Student: A phenylalanine sits among the aliphatic side chains on the sheet of our target, the inhibitor I9 domain of the subtilisin-like protease CPC735_005570 from Coccidioides posadasii.

The target is: SYIVVMRDGLSTDAFNSHTTQISGFRNEDRNVKASLKKTFDLNGLKGYSGTFDEATIRQIANDPAVKYIEHDRI

The starting 94-residue minibinder is: SNLDEYTLTNHDDLIDIFADVRELVEELPDAEVKKAFKKLQDLAEEGKGPDGNPNVSPEAVQAAKEVRALLPKVEDEEVADNILFLIVVVEAAS

Here is the predicted structure of the unmutated complex.
């Protein structure tokens, strides 16, 4: 799984647009592409965790709204 | 599970997730991991700011780094995933 941290100062509308777009990948490709689990919005700090296939995580990583991604490995 | 589809918007939500993950951590065999996670939980929970917003202290961040160093000892991947989530939130909020 992965943890995605959004860019500082990202608006709530932009964050919701991003997560809606990523959820759309899950909805069109049965249970293989993406599964959004937890979200956080703590004092402006925005992000989420989930399971994503390689194509989806590349798209997330290329989105300029994303600050960084942590992979849950060991 | 109750740990899935969680939305974290205030300090009380953070406390709730820490408590849920703590139940999983207490089932782990390694005393060092359990002790380090409890320290992180205590420090992160003490940092409640006004209006229910969290106030993450440098001490909580250091505790998160200590737990991160111990993650390779956590063999249960689900538990390790939940611990890492909290580590990232605490470190990013600093």
């Amino acid at each position: 799984s992965y943890i995605v941290v959004m860019r500082d100062g990202l608006s709530t509308d932009a964050f919701n647009s991003h997560t809606t777009q990523i959820s759309g990948f899950r909805n069109e490709d049965r249970n293989v592409k993406a599964s959004l689990k937890k979200t956080f919005d703590l004092n402006g700090l925005k992000g989420y965790s989930g399971t994503f296939d390689e194509a989806t995580i590349r798209q997330i990583a290329n989105d300029p709204a994303v600050k960084y991604i942590e992979h849950d490995r060991i | 599970s109750n740990l899935d589809e969680y939305t974290l918007t205030n300090h009380d939500d953070l406390i709730d997730i820490f408590a849920d993950v703590r139940e999983l951590v207490e089932e782990l065999p390694d005393a060092e991991v359990k002790k380090a996670f409890k320290k992180l939980q205590d420090l992160a929970e003490e940092g409640k700011g006004p209006d229910g917003n969290p106030n993450v202290s440098p001490e909580a961040v250091q505790a998160a780094k200590e737990v991160r160093a111990l993650l390779p000892k956590v063999e249960d991947e689900e538990v390790a995933d939940n611990i890492l989530f909290l580590i990232v939130v605490v470190e990013a909020a600093s």

How does the binder meet that ring?

Tutor: The ring is target F40, and binder L8, F85 and V89 lie against it. The binder's first strand pairs with the target's edge strand, while its fourth helix covers the sheet. Every structure and binding verdict here is computed, not measured.

Student: The first change is N53->Q, in a binder loop with no steady target contact at that position. What does it do to predicted affinity?

Tutor: Raises it. Q53 rests against target N43 and hydrogen-bonds to its backbone, probably because the extra methylene brings the amide within reach. Binder I17 also meets target K38, while binder L3 loses its hydrogen bond there. This design becomes the baseline, the best so far, on which further changes build.

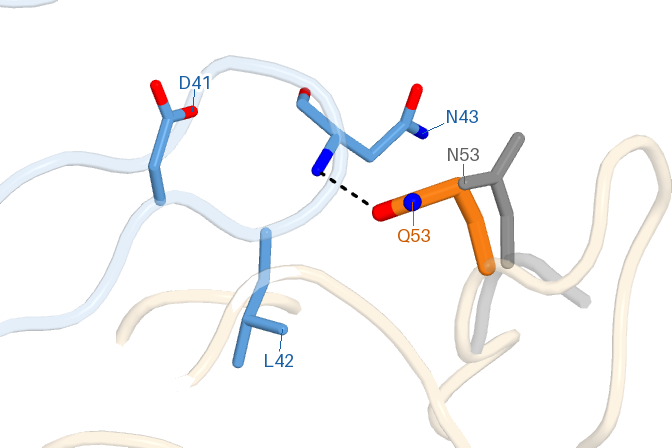
Binder N53->Q beside target D41, L42 and N43, with the old side chain gray, the new one orange and target residues blue. The close-ups each come from a single predicted structure, whose polar contacts are dashed; a bond that most other predictions lack is treated as absent in the text.

Student: Binder T9, just past the first strand, grazes target D41 and L42. Tell me whether T9->I leaves predicted binding better or worse.

Tutor: Far worse. The binder cannot be placed reliably, so there are no new contacts to read. The threonine hydroxyl may help shape this loop.

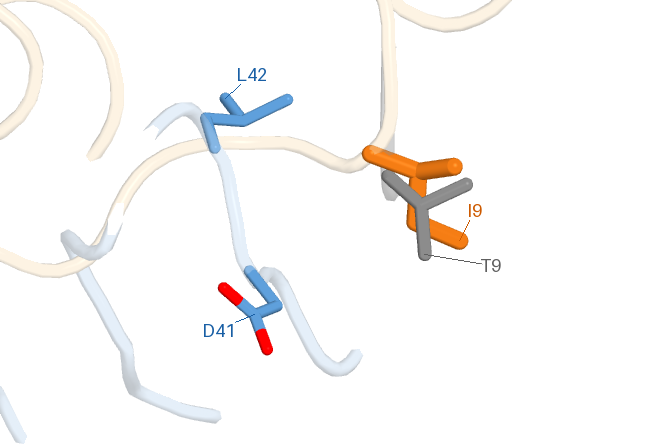
Binder T9->I, laid onto the baseline pose, near target D41 and L42.

Student: Next come T7->D, E77->D and F85->I. Strand residue T7 brushes target T39; on the fourth helix, E77 brushes target D72 and F85 lies against target K38, F40 and S49. Is binding predicted to suffer?

Tutor: Yes, it declines sharply. D7 grazes target N43, D77 forms a salt bridge with target R73 but sits near target D72, and I85 contacts target I3, K38 and F40. The pose shifts, and binder Y6 and L8 lose their backbone hydrogen bonds to target T39. Weakened strand pairing is a likely cause, though no single change can be blamed.

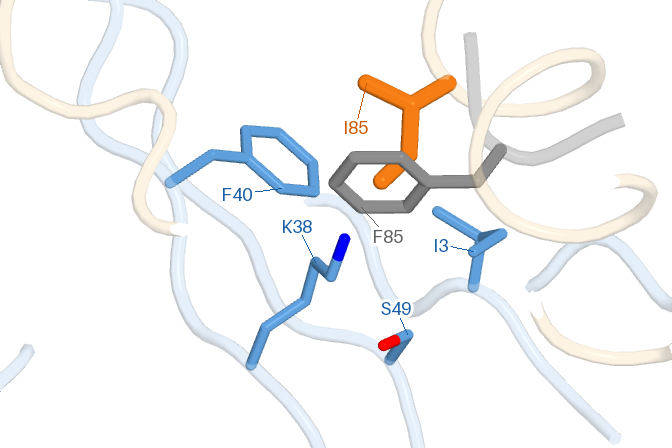
Binder F85->I with target I3, K38, F40 and S49.

Student: Take Q53->K, D81->E and A92->L. Q53 bonds to target N43; on the fourth helix, D81 bonds to target S1 beside target D72, and A92 touches target L45. I claim this design is predicted to bind better. Agree or disagree?

Tutor: Disagree; it comes out worse. L92 reaches target V5 as well as L45, and E81 hydrogen-bonds to target S1 and the backbone of target G50. But K53 loses the bond to target N43, which may outweigh those additions.

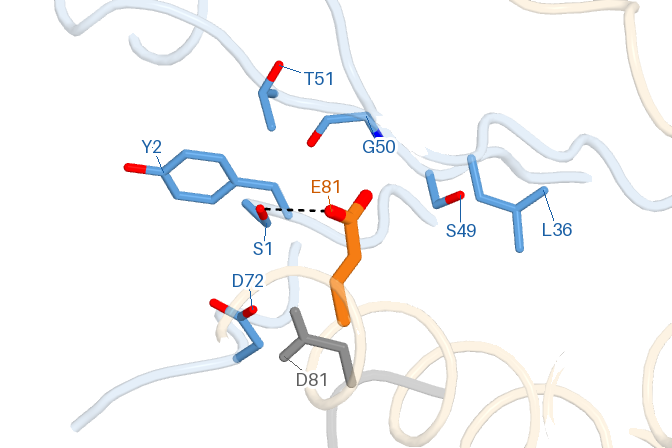
Binder D81->E with nearby target residues including S1, G50 and D72.

Student: Quick sanity check on D81->E alone, at that spot by target S1 and D72: predicted gain, loss, or wash?

Tutor: Wash, so D81 stays. E81 loses the bond to target S1 and still lies against target D72. Keeping the negative charge presumably leaves any repulsion in place.

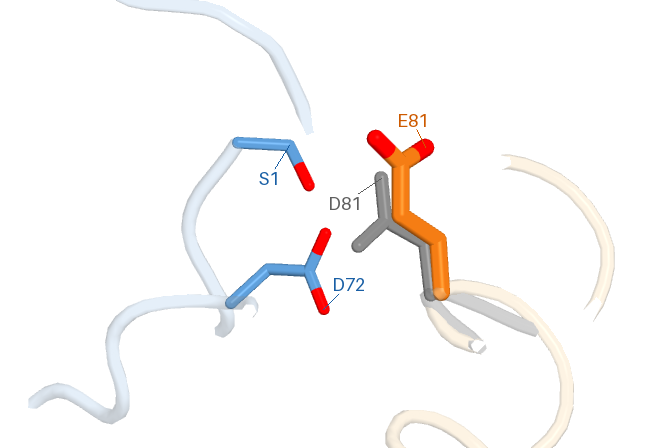
Binder D81->E with target S1 and D72.

Student: Now Q53->P, D81->E and V88->D. The first two residues bond to target N43 and S1, and V88, on the fourth helix, contacts target I3 and E70. Is this design expected to bind less well?

Tutor: Yes, less well. Both hydrogen bonds go, D88 sits near the acidic target E70 and D72, and binder R68 loses its salt bridge to target E70. Charge repulsion and the missing amide are both plausible contributors.

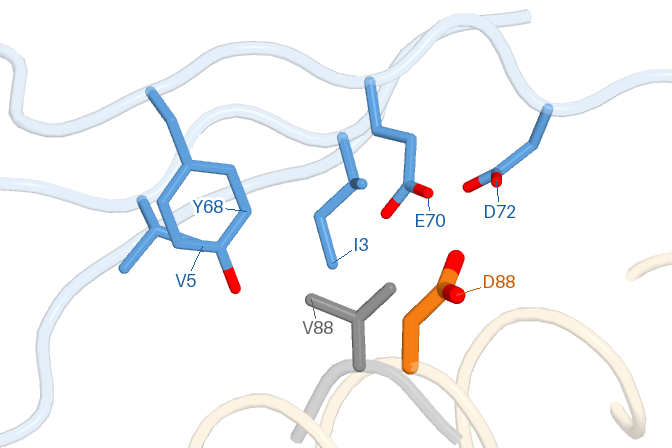
Binder V88->D with target I3, V5, Y68, E70 and D72.

Student: Back at binder T9, with its light touch on target D41 and L42, what does T9->V do to modelled affinity?

Tutor: Reduces it greatly, leaving no dependable pose. Valine is nearly threonine's shape, with a methyl replacing the hydroxyl. Together with isoleucine, that suggests the hydroxyl matters, although the target contacts do not show why.

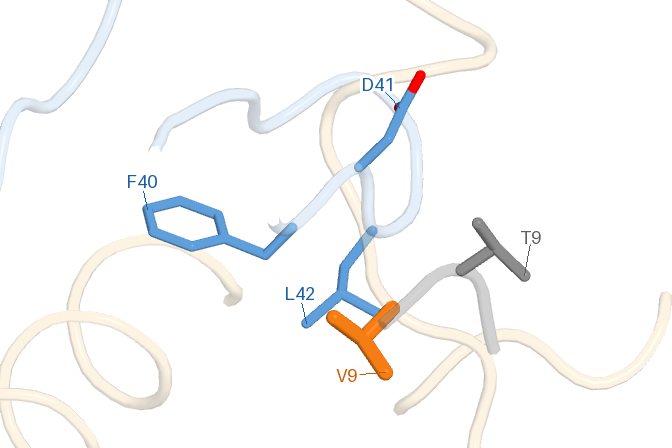
Binder T9->V, laid onto the baseline pose, near target F40, D41 and L42.

Student: Binder Q53 holds the backbone of target N43. Does Q53->K alone leave predicted binding better or worse than the baseline?

Tutor: Worse. K53 only skims target N43. Lysine has length and asparagine has an amide, but the bond seems to need both. This change could also account for the earlier loss when it accompanies D81->E and A92->L.

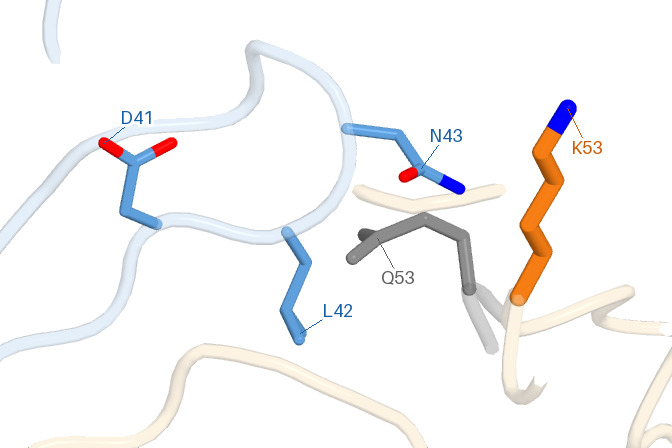
Binder Q53->K with target D41, L42 and N43.

Student: Binder E77 hardly meets target D72. Is predicted binding lost with the charge reversal E77->K?

Tutor: No, it's preserved, and the baseline stays. K77 makes a salt bridge with target D72, but an ion pair at the rim may do little more than repay the cost of displacing water.

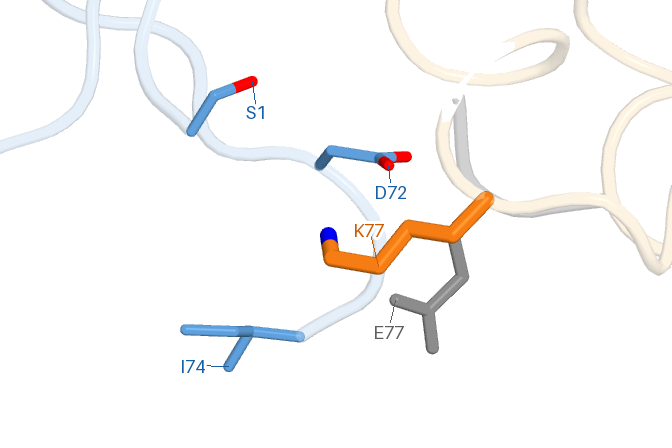
Binder E77->K with target S1, D72 and I74.

Student: Binder loop residue P54 leans on target L42. Claim: P54->A gives a better predicted binder. Agree or disagree?

Tutor: Disagree; it is expected to bind worse. A54 gains a backbone hydrogen bond to target N43, but the packing on target L42 goes, as does Q53's bond. Proline's ring probably supplies both a contact and the stiffness that positions its neighbor.

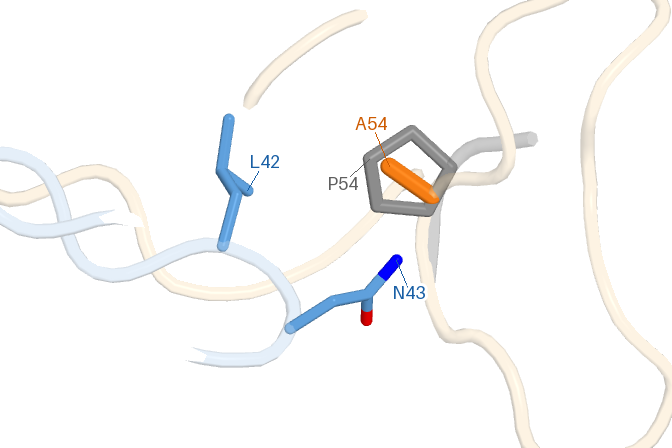
Binder P54->A with target L42 and N43.

Student: Consider L8->Y, V89->Y and A92->F. L8 pairs with the backbone of target T39 and D41, L8 and V89 touch target F40, and A92 touches target L45. Predicted gain, loss, or wash?

Tutor: A large loss. The rings touch more: Y8 meets target K38, F40 and L42, Y89 meets target F40, L42 and L45, and F92 meets target V5, L45, K67 and Y68. Yet Y8 loses its backbone bond to target T39. Together they may overcrowd the interface and strain the strand pairing.

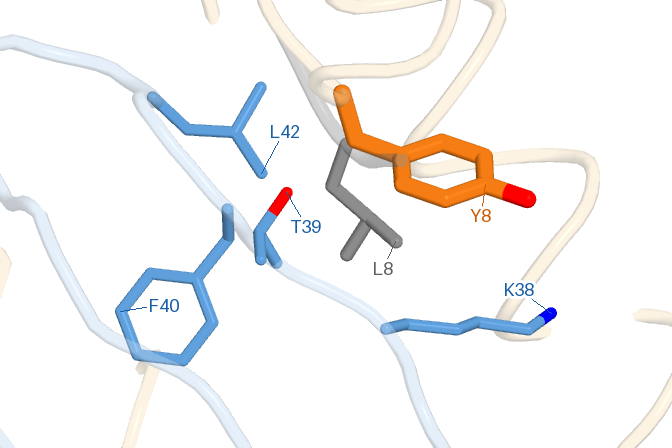
Binder L8->Y with target K38, T39, F40 and L42.

Student: Next are T9->R, N10->I and L84->Y. T9 and N10 graze target L42, while L84, on the fourth helix, contacts target I3 and D72. Is this design predicted to bind less well?

Tutor: Yes, far less well, and no trustworthy pose emerges. That resembles the other T9 replacements, but either accompanying change could contribute.

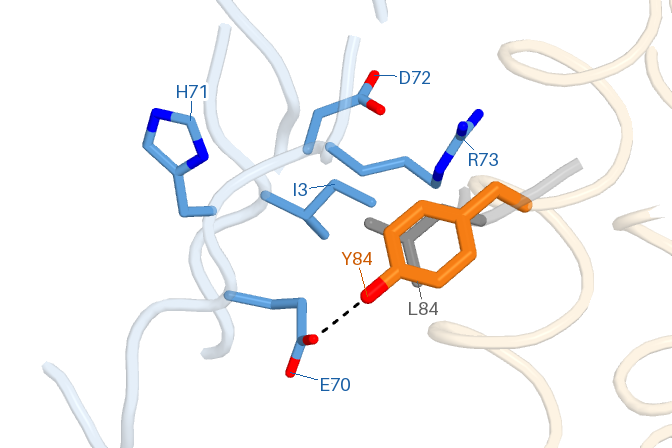
Binder L84->Y with target I3, E70, H71, D72 and R73.

Student: The ring of binder F85 lies against target K38, F40 and S49. What does F85->G do to computed affinity?

Tutor: Reduces it greatly. G85 merely brushes target I3, and binder I17 loses contact with target K38. Removing the ring probably leaves a central cavity, and glycine may also loosen the helix.

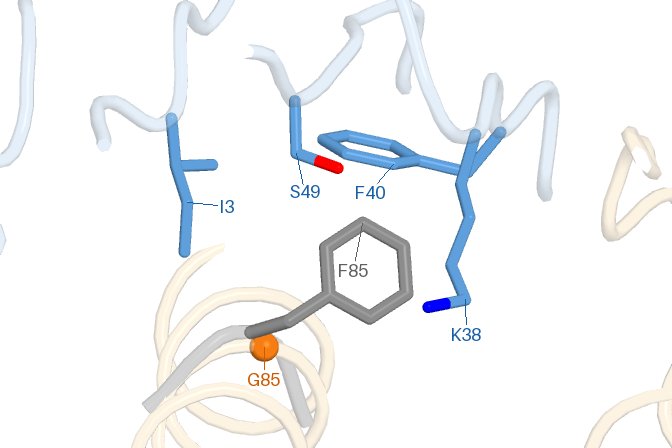
Binder F85->G with target I3, K38, F40 and S49.

Student: Binder A93, at the end of the fourth helix, only just reaches target L45. Tell me whether A93->L leaves predicted binding better or worse than the baseline.

Tutor: Better. L93 settles against target L42 and L45, likely covering hydrophobic surface that alanine is too short to bury. Binder L3 regains its bond to target K38, while D81 loses its bond to target S1. The baseline now carries Q53 and L93.

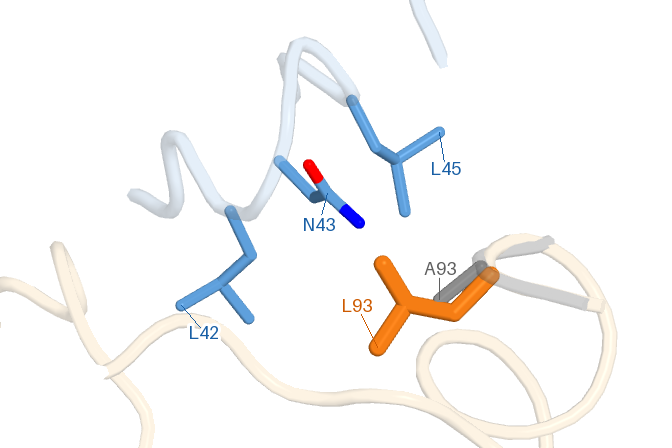
Binder A93->L with target L42, N43 and L45.

Student: Now D4->W, Y6->W and R68->F. Loop residue D4 forms a salt bridge with target K37, Y6 pairs with the target strand and touches target K38, and R68, on the third helix, bridges to target E70. Is predicted binding lost?

Tutor: Yes, it falls steeply, and the placement becomes uncertain. Removing the salt bridges or enlarging the strand residue could be responsible; this design cannot separate them.

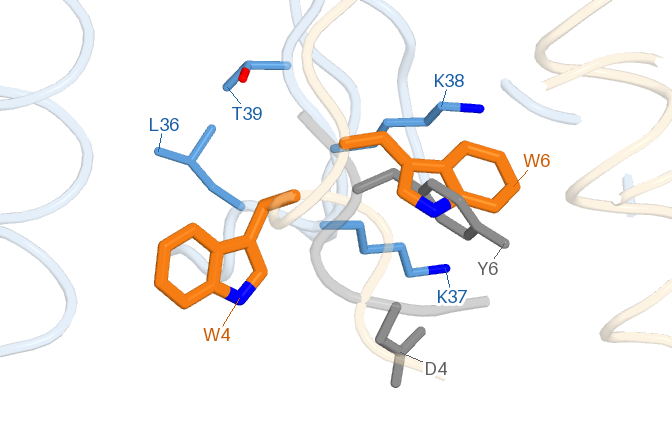
Binder Y6->W and D4->W with target L36, K37, K38 and T39.

Student: In this baseline, binder D81 lies against target D72. Claim: D81->E improves predicted binding here. Agree or disagree?

Tutor: Disagree; it's about equal, and is not kept. E81 touches target S1 and bridges to target K37, but remains near the like charge of target D72, which may limit any benefit.

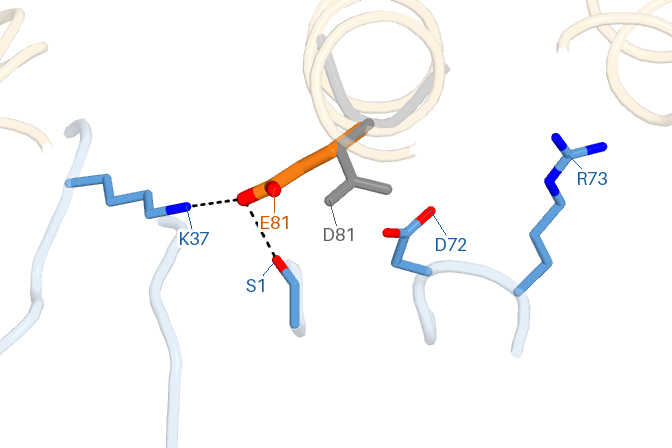
Binder D81->E with target S1, K37, D72 and R73.

Student: Then combine T7->N, V56->L and D81->E. T7 grazes target T39, loop residue V56 has no steady target contact, and D81 touches target D72. Predicted gain, loss, or wash?

Tutor: Gain, and all three enter the baseline. N7 hydrogen-bonds to target T39, E81 bonds to target S1 and bridges to target K37, and L56 still makes no steady contact. Since D81->E alone is neutral, the benefit probably involves the other changes or the combination.

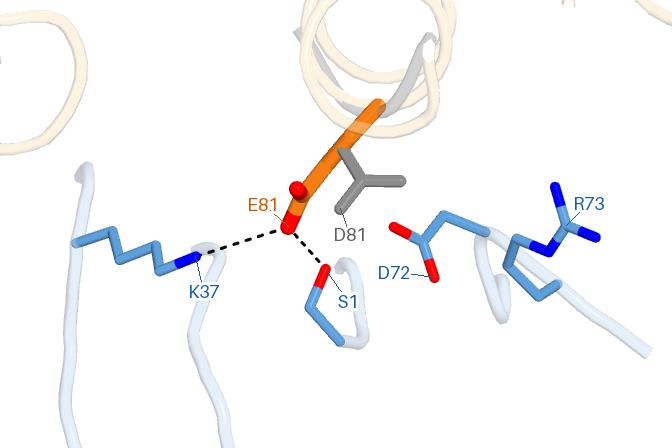
Binder D81->E beside target S1, K37, D72 and R73.

Student: Binder loop residue E5 makes a backbone-to-backbone hydrogen bond with target K37. Is the E5->L design expected to bind less well?

Tutor: No, just as well, and E5 stays. L5 keeps the same bond, presumably because it does not rely on the side chain.

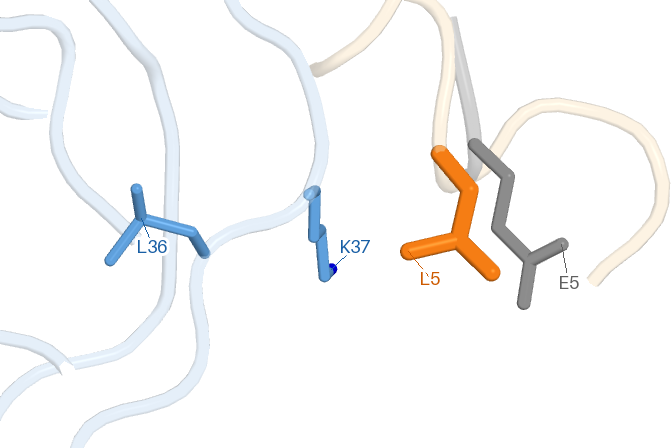
Binder E5->L with target L36 and K37.

Student: Which design is best overall?

Tutor: The one with T7->N, N53->Q, V56->L, D81->E and A93->L. Its interface is confidently modelled, and it is predicted to bind far better than the start.

Its sequence is: SNLDEYNLTNHDDLIDIFADVRELVEELPDAEVKKAFKKLQDLAEEGKGPDGQPNLSPEAVQAAKEVRALLPKVEDEEVAENILFLIVVVEALS

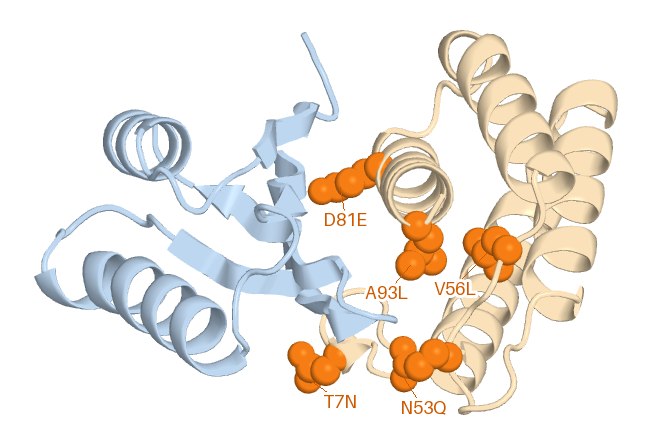
The final complex, with the target pale blue, the binder pale orange and side chains that differ from the start as orange spheres.

Student: What does this target want from a binder?

Tutor: The predictions favor intact backbone pairing from binder positions 5, 6 and 8 to target K37, T39 and D41, beside a fitted hydrophobic core. That means L8, the aromatic F85 and V89 around target F40, L84 and V88 on target I3, and a leucine at 93 covering target L42 and L45. They also favor glutamine at 53 to reach target N43, proline at 54, and threonine at 9 despite its slight contact.

Extra salt bridges from binder positions 77 or 81 bring no clear predicted gain alone. The predictions disfavor replacing T9 or stripping away the F85 ring. Less certainly, because those changes come in groups, they disfavor crowding the core with several new aromatics, placing an acid at 88 near target E70 and D72, and giving up the salt bridges of binder D4 and R68.